Side-chain replacements in a nanobody against a Solobacterium peptidase domain protein

The target was the Peptidase S24/S26A/S26B/S26C domain-containing protein from Solobacterium, possibly a single domain of it: MDKESYLNNPQKIIMVSPELFDSDKSDFIAYASGNGMIRSGISDGDTLIFKNTSKLKDGEIGAFIMKGKETAVKRYFKRNDTVILEFDDGIQPPMIFSEKDVEIVGKLTYIIKKI

The starting nanobody, numbered sequentially along its chain, was: QVQLQESGGGLVQAGGSLRLSCAASGGTSSIQAMGWFRQAPGKEREFVAASVWKFRSTYYADSVRGRFTISRDNAKNTVYLEMNSLKPEDTAVYYCAATFIVLLTEPTEDDFAFWGQGTQVTVSS

Here is the predicted structure of the unmutated complex.
């Protein structure tokens, strides 16, 4: 029996109701890494639930692919053809991209806090 | 419950190649990524490579980049690790791992919930 079996690591298993998460619509779950969104209530290790969508409103938190390679979770703003991705840690300046260099891949809808 | 079965390990001379396979079964429709970790005697288990379903991304540890290739067979829920230009330092037990989460950064052990039993790779000088 593998020492890392399901029973040996139960905190990595999260059961989520279909109302919060619909895998048939390609909704997805990720773990937060780092503290770049700490003032938005997202701490390192929190579970993040995303709705699969390519559209966000100003001020929403999303998941992005930048320049086809790098991923990020940030607060979104759009001004004409410019996308602004904001950290929410009170420290780092916003990242600014041409709209064509950023793909929206999800909208953050729920945070499950790791206590 | 997802179960993972590795195969393809063995003894090989330095400079040689091996191909590891990992087949997933049991509740596999929710898998979002699979990958490989390795543990040499007396060392911590370390990340090797991962394949992410949703974003078509792959991650490689620096020590294997350019020598190892991870690939997958979508129809079989199987991931492969092609290991070329093998070195004695690659000697380790190789573990397959799977997760239901989407990997947004290079993963750590804590990102994976399901683990295989491991397969030994030994590279002789």
């Amino acid at each position: 029996m593998d020492k890392e079996s399901y029973l040996n690591n139960p905190q990595k298993i999260i059961m989520v109701s279909p109302e919060l998460f619909d895998s048939d619509k390609s909704d997805f779950i990720a773990y937060a890494s780092g503290n770049g969104m700490i003032r938005s209530g997202i701490s390192d290790g929190d579970t993040l639930i995303f709705k699969n969508t390519s559209k966000l409103k100003d001020g929403e938190i999303g998941a992005f692919i930048m320049k086809g390679k790098e991923t990020a979770v940030k607060r979104y703003f759009k001004r004409n053809d410019t996308v602004i991705l904001e950290f929410d840690d009170g420290i780092q300046p916003p990242m600014i991209f041409s709209e064509k260099d950023v793909e929206i891949v999800g909208k953050l809808t729920y945070i499950i806090k790791k206590i | 419950q997802v179960q993972l079965q590795e195969s393809g390990g063995g003894l090989v001379q330095a400079g040689g190649s091996l191909r590891l396979s990992c087949a997933a079964s049991g509740g596999t429709s929710s898998i979002q990524a699979m990958g490989w970790f390795r543990q040499a005697p007396g060392k911590e288990r370390e990340f090797v490579a991962a394949s992410v379903w949703k974003f078509r991304s792959t991650y490689y540890a620096d020590s294997v980049r350019g020598r190892f290739t991870i690939s997958r067979d979508n129809a079989k829920n199987t991931v492969y690790l092609e290991m070329n230009s093998l070195k004695p330092e690659d000697t380790a037990v190789y573990y397959c791992a799977a997760t239901f989460i989407v990997l947004l950064t290079e993963p750590t052990e804590d990102d994976f919930a399901f683990w295989g039993q491991g397969t030994q790779v030994t590279v002789s000088s």

Every structure and binding outcome described here was computed rather than measured.

1. The first mutant had aspartate in place of the binder's Val52, in CDR2, and leucine in place of Phe112, in CDR3. Computed binding went up, and this became the running best. Position 52 made no lasting contact before or after, and Leu112 gave up the phenylalanine's faint touch on target Asn9 and Lys12. The nanobody settled differently, however: its Lys54 gained a hydrogen bond to target Asn52 and contact with target Val105, while its Phe55 reached target Ala63. The benefit may have come from this reseating, though neither replacement could be credited alone.

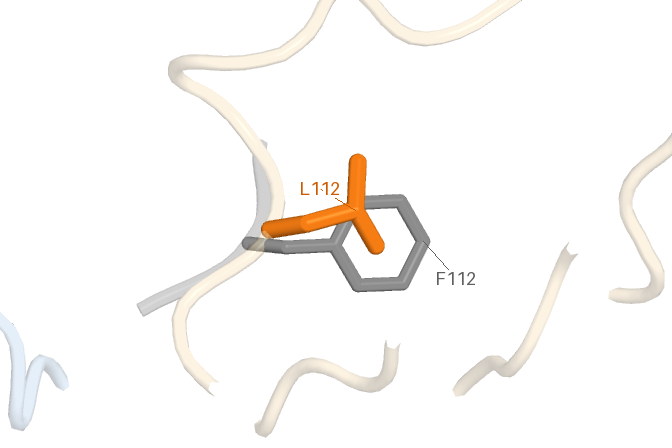
Leucine in place of Phe112, with the old side chain gray and the new one orange; target residues, blue in the close-ups, are too distant to be drawn here. In every panel, a dashed line is a polar contact in that particular model; only those that persist from model to model count as bonds in the text.

2. Tyrosine in place of Lys54 and tryptophan in place of Phe55 were predicted to be severely damaging. In the running best, Lys54 hydrogen-bonded to the target's Ser26 backbone and Asn52 and lay against its Phe28 and Val105. Phe55 rested on a largely nonpolar patch of target Phe28, Ala63, Phe64, Ile65, Thr71 and Val105. The mutant could not be placed reliably on the target, perhaps because two bulkier side chains crowded this site.

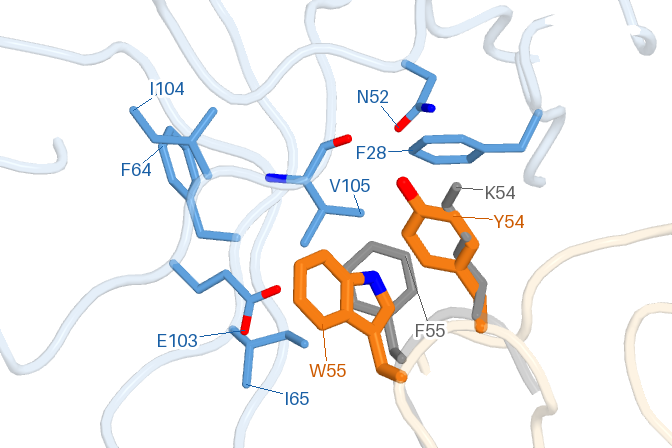
Tyrosine at 54 and tryptophan at 55, laid onto the earlier pose, with target Phe28, Asn52, Phe64, Ile65, Glu103, Ile104 and Val105.

3. With alanine in place of Lys54 alone, computed binding went down sharply. Position 54 lost hold of the target, and the nanobody moved. Lysine has a hydrocarbon stem that can lie on nonpolar residues such as target Phe28 and Val105, and an amino tip that donates hydrogen bonds. A methyl group could presumably replace neither.

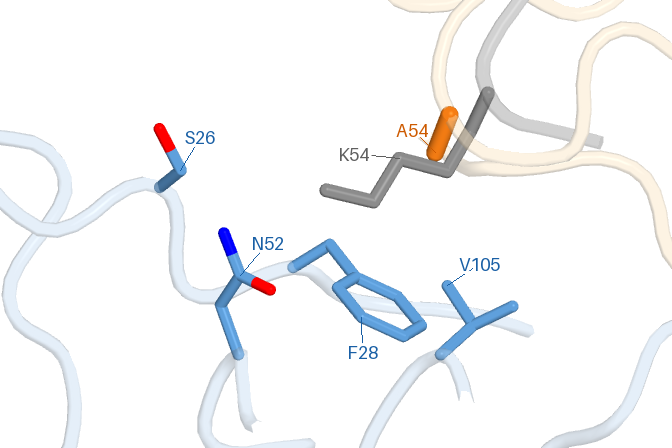
Alanine in place of Lys54, with target Ser26, Phe28, Asn52 and Val105.

4. Glutamine in place of Phe55, together with aspartate in place of Ser57, gave a large predicted loss. No trustworthy binding arrangement emerged. Glutamine offered a polar amide to the nonpolar patch that the ring had covered, a plausible cause. Ser57 had only grazed target Lys69 and Thr71, but the new negative charge there may also have contributed.

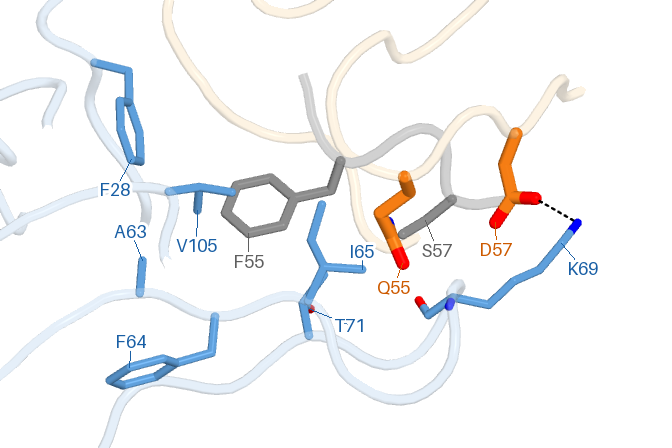
Glutamine at 55 and aspartate at 57, with target Phe28, Ala63, Phe64, Ile65, Lys69, Thr71 and Val105.

5. Tryptophan in place of Lys54 was predicted to diminish binding greatly. The complex was again too uncertain for new contacts to be read. Since alanine had also fared badly, bulk could not be the whole explanation. The site seemed to favor a slender, flexible chain able to bring a donor to the target's Ser26 backbone.

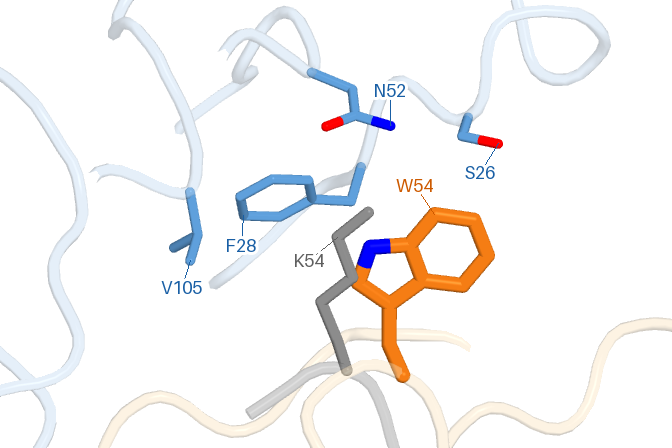
Tryptophan in place of Lys54, with target Ser26, Phe28, Asn52 and Val105.

6. Alanine in place of Val102, in CDR3, was predicted to be advantageous and was carried into the running best. The smaller residue lost contact with target Phe28 but kept the backbone-to-backbone hydrogen bond with target Ile29, which needs no particular side chain. Nearby, binder Ile101 gained contact with target Ala30, and binder Leu104 with target Val73. Removing the branched valine may have let the loop fit the target's strands better, outweighing the loss of the Lys54 bond to target Asn52 and the Phe55 contact with target Phe64.

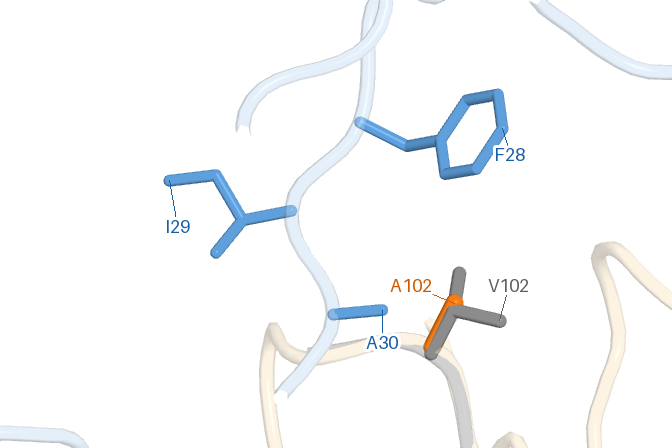
Alanine in place of Val102, with target Phe28, Ile29 and Ala30.

7. Asparagine in place of Asp111, in CDR3, was predicted to be tolerated, and the running best stayed as it was. Both side chains leaned against target Tyr31. They are nearly the same shape, so the negative charge apparently mattered little.

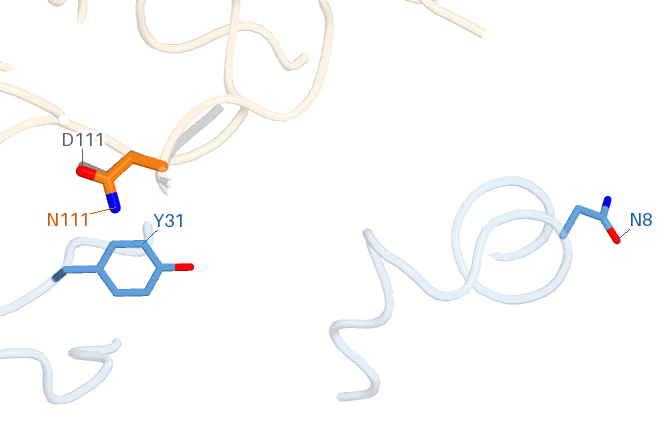
Asparagine in place of Asp111, with target Asn8 and Tyr31.

8. The next mutant carried tryptophan in place of Phe100 and isoleucine in place of Phe114, both in CDR3. Computed binding was essentially unchanged, and neither was kept. The backbone hydrogen bond from position 100 to target Asn8 disappeared, as did the light touch of position 114 on target Asn8 and Asn9. As the nanobody shifted, its Ile101 left target Ala30 and its Asp111 left target Tyr31. The contacts did not explain why these losses cost so little.

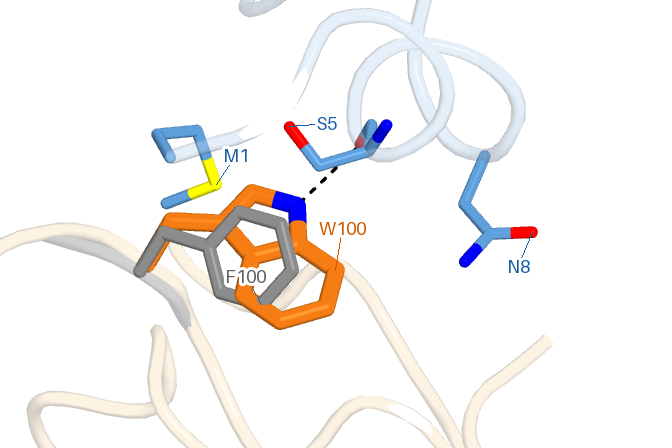
Tryptophan in place of Phe100, with target Met1, Ser5 and Asn8.

9. Glycine in place of Arg56, in CDR2, and serine in place of Ala113, in CDR3, brought a predicted loss. Arg56 had formed a salt bridge with target Glu103, whereas glycine merely brushed target Lys69. Ser113 still hydrogen-bonded to the backbone of target Asn8 but no longer sat snugly against that residue. The missing charge pair was the likelier cause, although the two replacements were not separated.

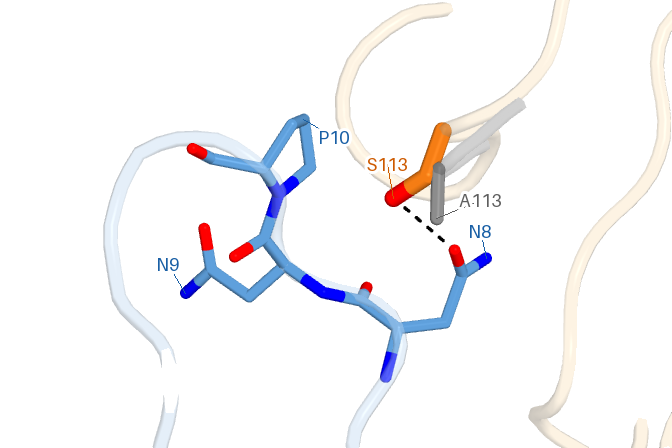
Serine in place of Ala113, with target Asn8, Asn9 and Pro10.

10. Computed binding went down with leucine in place of Phe55 and lysine in place of Asp110, in CDR3. Leucine retained target Phe28, Thr71 and Val105 but lost Ala63 and Ile65. Lys110 came just within reach of target Lys12, a like charge, where aspartate had made no regular contact. The nanobody repositioned, bringing its Ala102 onto target Phe28, but its Lys54 lost target Ser26 and Val105, and its Thr105 lost target Ser33. A loosened CDR2 grip was a reasonable explanation.

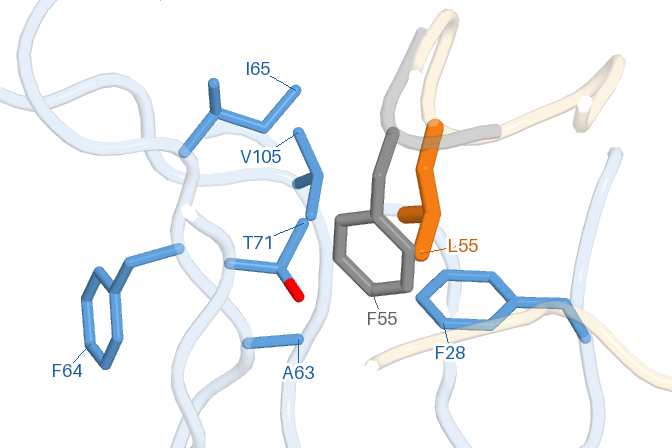
Leucine in place of Phe55, with target Phe28, Ala63, Phe64, Ile65, Thr71 and Val105.

11. Glycine in place of Asp111 left computed binding about level and was not carried forward. Contact with target Tyr31 dwindled to almost nothing. Together with the asparagine mutant, this suggested that a side chain can touch the target while contributing little.

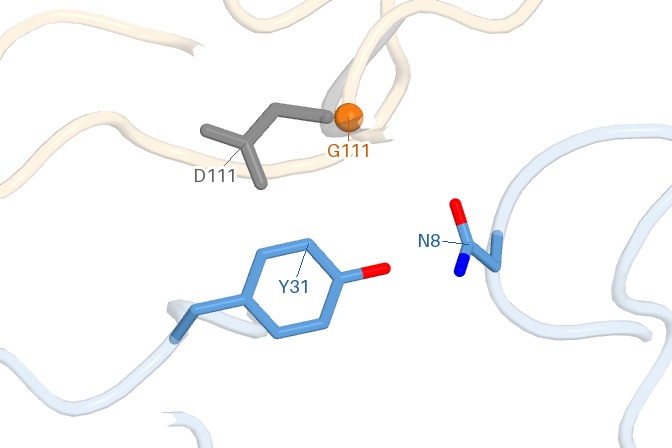
Glycine in place of Asp111, with target Asn8 and Tyr31.

12. Phenylalanine in place of Lys54, with histidine in place of Thr105 in CDR3, was predicted to be very damaging. The phenyl ring still lay on target Phe28 and Val105 but could not hydrogen-bond to target Ser26. His105 met target Ser33, as threonine had. In the altered pose, binder Phe100 gained target Ile14 and binder Ile101 lost target Ala30. The earlier single replacements pointed to position 54 as the main suspect.

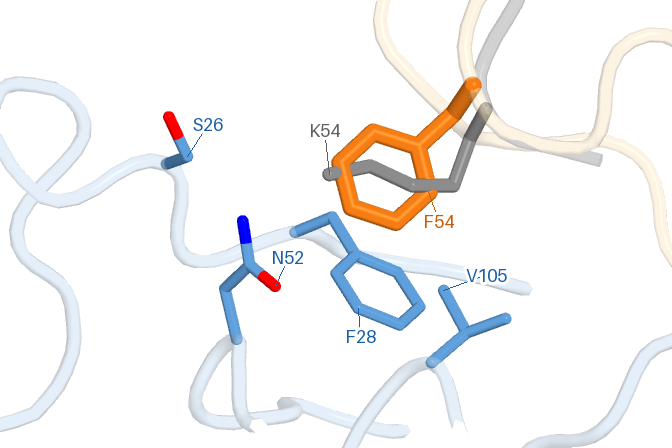
Phenylalanine in place of Lys54, with target Ser26, Phe28, Asn52 and Val105.

13. Lysine in place of Ser57 and arginine in place of Thr105 were predicted to boost binding, and this mutant became the running best. Where serine had skimmed target Lys69 and Thr71, the longer, positive lysine formed a salt bridge with target Glu70. Arg105 kept the contact with target Ser33. The nanobody adjusted its position, and its Leu104 lost a backbone hydrogen bond to target Thr71. The new salt bridge was the most visible source of the gain, but arginine's share remained unknown.

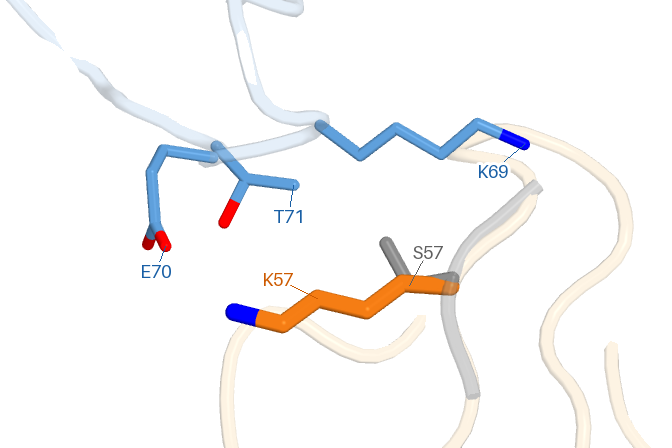
Lysine in place of Ser57, with target Lys69, Glu70 and Thr71.

14. A steep predicted loss followed asparagine in place of Phe55 and tyrosine in place of Lys57. The small, polar asparagine left the nonpolar patch, and tyrosine traded the salt bridge with target Glu70 for contact with target Ile65. In the changed arrangement, binder Trp53 and Ala102 met target Phe28, but Lys54 lost target Ser26, Phe28 and Val105. Much of the CDR2 anchorage thus went at once, which probably accounted for the size of the drop.

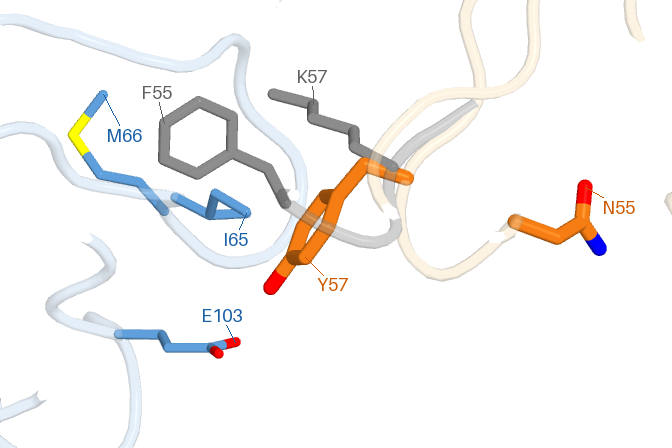
Asparagine at 55 and tyrosine at 57, with the old binder laid onto the new pose, beside target Ile65, Met66 and Glu103.

15. With alanine in place of Phe55 and lysine in place of Arg56, computed binding went far down. No dependable complex was obtained. Lysine preserved the positive charge that had paired with target Glu103, whereas alanine removed the whole ring that had covered target Phe28, Ala63, Thr71 and Val105. Position 55 was therefore the more probable cause.

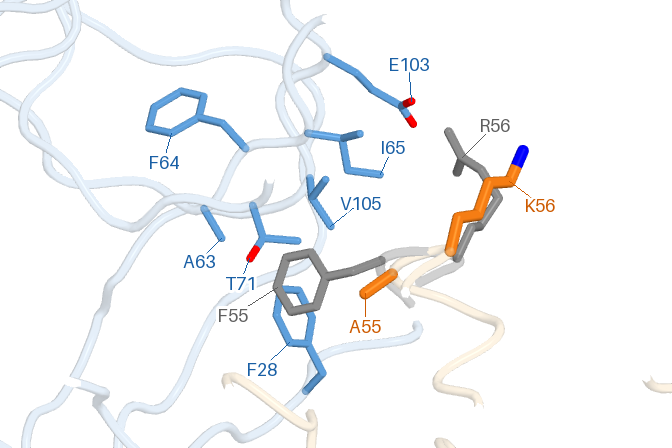
Alanine at 55 and lysine at 56, laid onto the earlier pose, with target Phe28, Ala63, Phe64, Ile65, Thr71, Glu103 and Val105.

16. Leucine in place of Lys54 and tyrosine in place of Phe114 were predicted to diminish binding. Position 114 stayed clear of the target either way. Leucine mimicked the lysine stem on target Phe28 and Val105 but lacked a donor for the Ser26 backbone, and binder Phe55 lost target Phe28. As with phenylalanine at 54, nonpolar contact alone appeared insufficient.

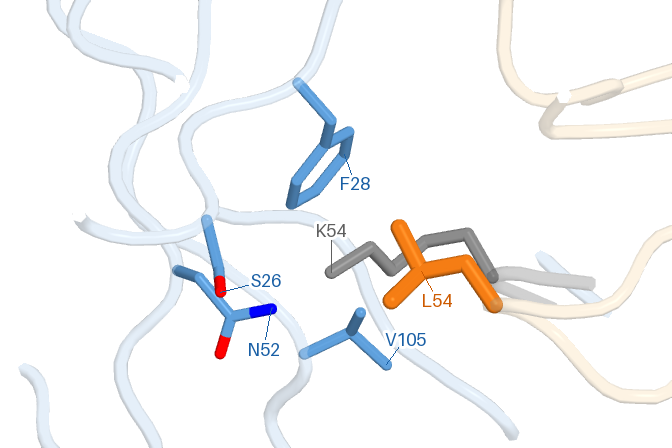
Leucine in place of Lys54, with target Ser26, Phe28, Asn52 and Val105.

17. Leucine in place of Phe55, this time alone, gave a predicted loss. The ring's contacts with target Phe28, Ala63, Thr71 and Val105 gave way to glancing ones with Ile65, Thr71 and Val105. Binder Asp111 also left target Tyr31. New contacts from binder Lys54, Lys57 and Ala102 to target Asn52, Thr71 and Phe28, respectively, did not compensate. Being hydrophobic was apparently not enough: the patch seemed to need the breadth of a phenyl ring.

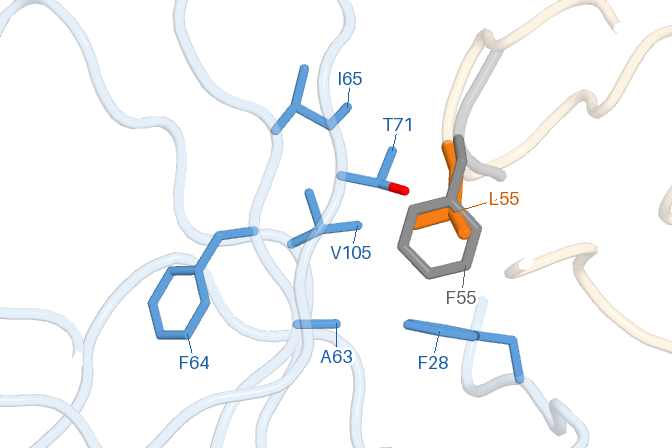
Leucine alone in place of Phe55, with target Phe28, Ala63, Phe64, Ile65, Thr71 and Val105.

The best design overall was mutant 13, which carried Asp52, Lys57, Ala102, Arg105 and Leu112. It had a confidently modelled interface and far better predicted binding than the start.

Its sequence was: QVQLQESGGGLVQAGGSLRLSCAASGGTSSIQAMGWFRQAPGKEREFVAASDWKFRKTYYADSVRGRFTISRDNAKNTVYLEMNSLKPEDTAVYYCAATFIALLREPTEDDLAFWGQGTQVTVSS

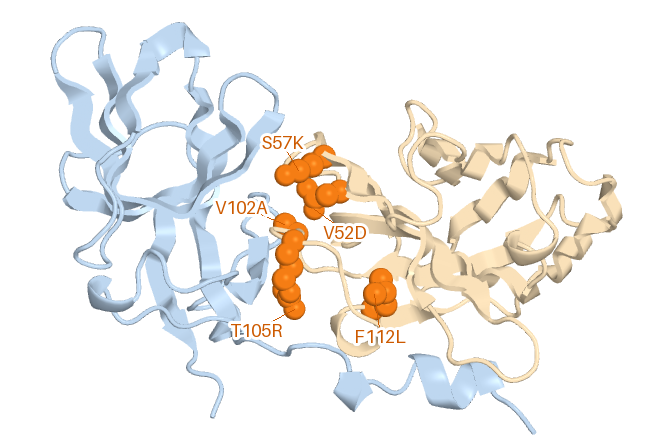
The final complex, with the target pale blue, the binder pale orange and the side chains that differ from the start as orange spheres.

The predictions favored a binder anchored through CDR2. Position 54 did best as lysine, with its stem on target Phe28 and Val105 and a hydrogen bond to the target's Ser26 backbone. Position 55 did best as phenylalanine, spanning target Phe28, Ala63, Thr71 and Val105. Long, positive side chains at 56 and 57 paired with target Glu103 and Glu70, although these positions were only ever changed alongside others.

In CDR3, the predictions favored alanine over valine at 102, with its backbone bonded to target Ile29. Around it, binder Phe100 lay on target Ile13 and Ile14, Ile101 on target Ile29 and Tyr31, and Leu104 on target Ala30 and Val73; the last two binder positions were never varied. Binder Arg105 touched target Ser33, and positions 100, 111 and 114 accepted the replacements tried in mutants 7, 8 and 11. The changes to avoid, by these predictions, were small, aromatic or purely nonpolar side chains at 54, smaller or polar ones at 55 and possibly tryptophan too, and probably the loss of positive charge at 56 or 57.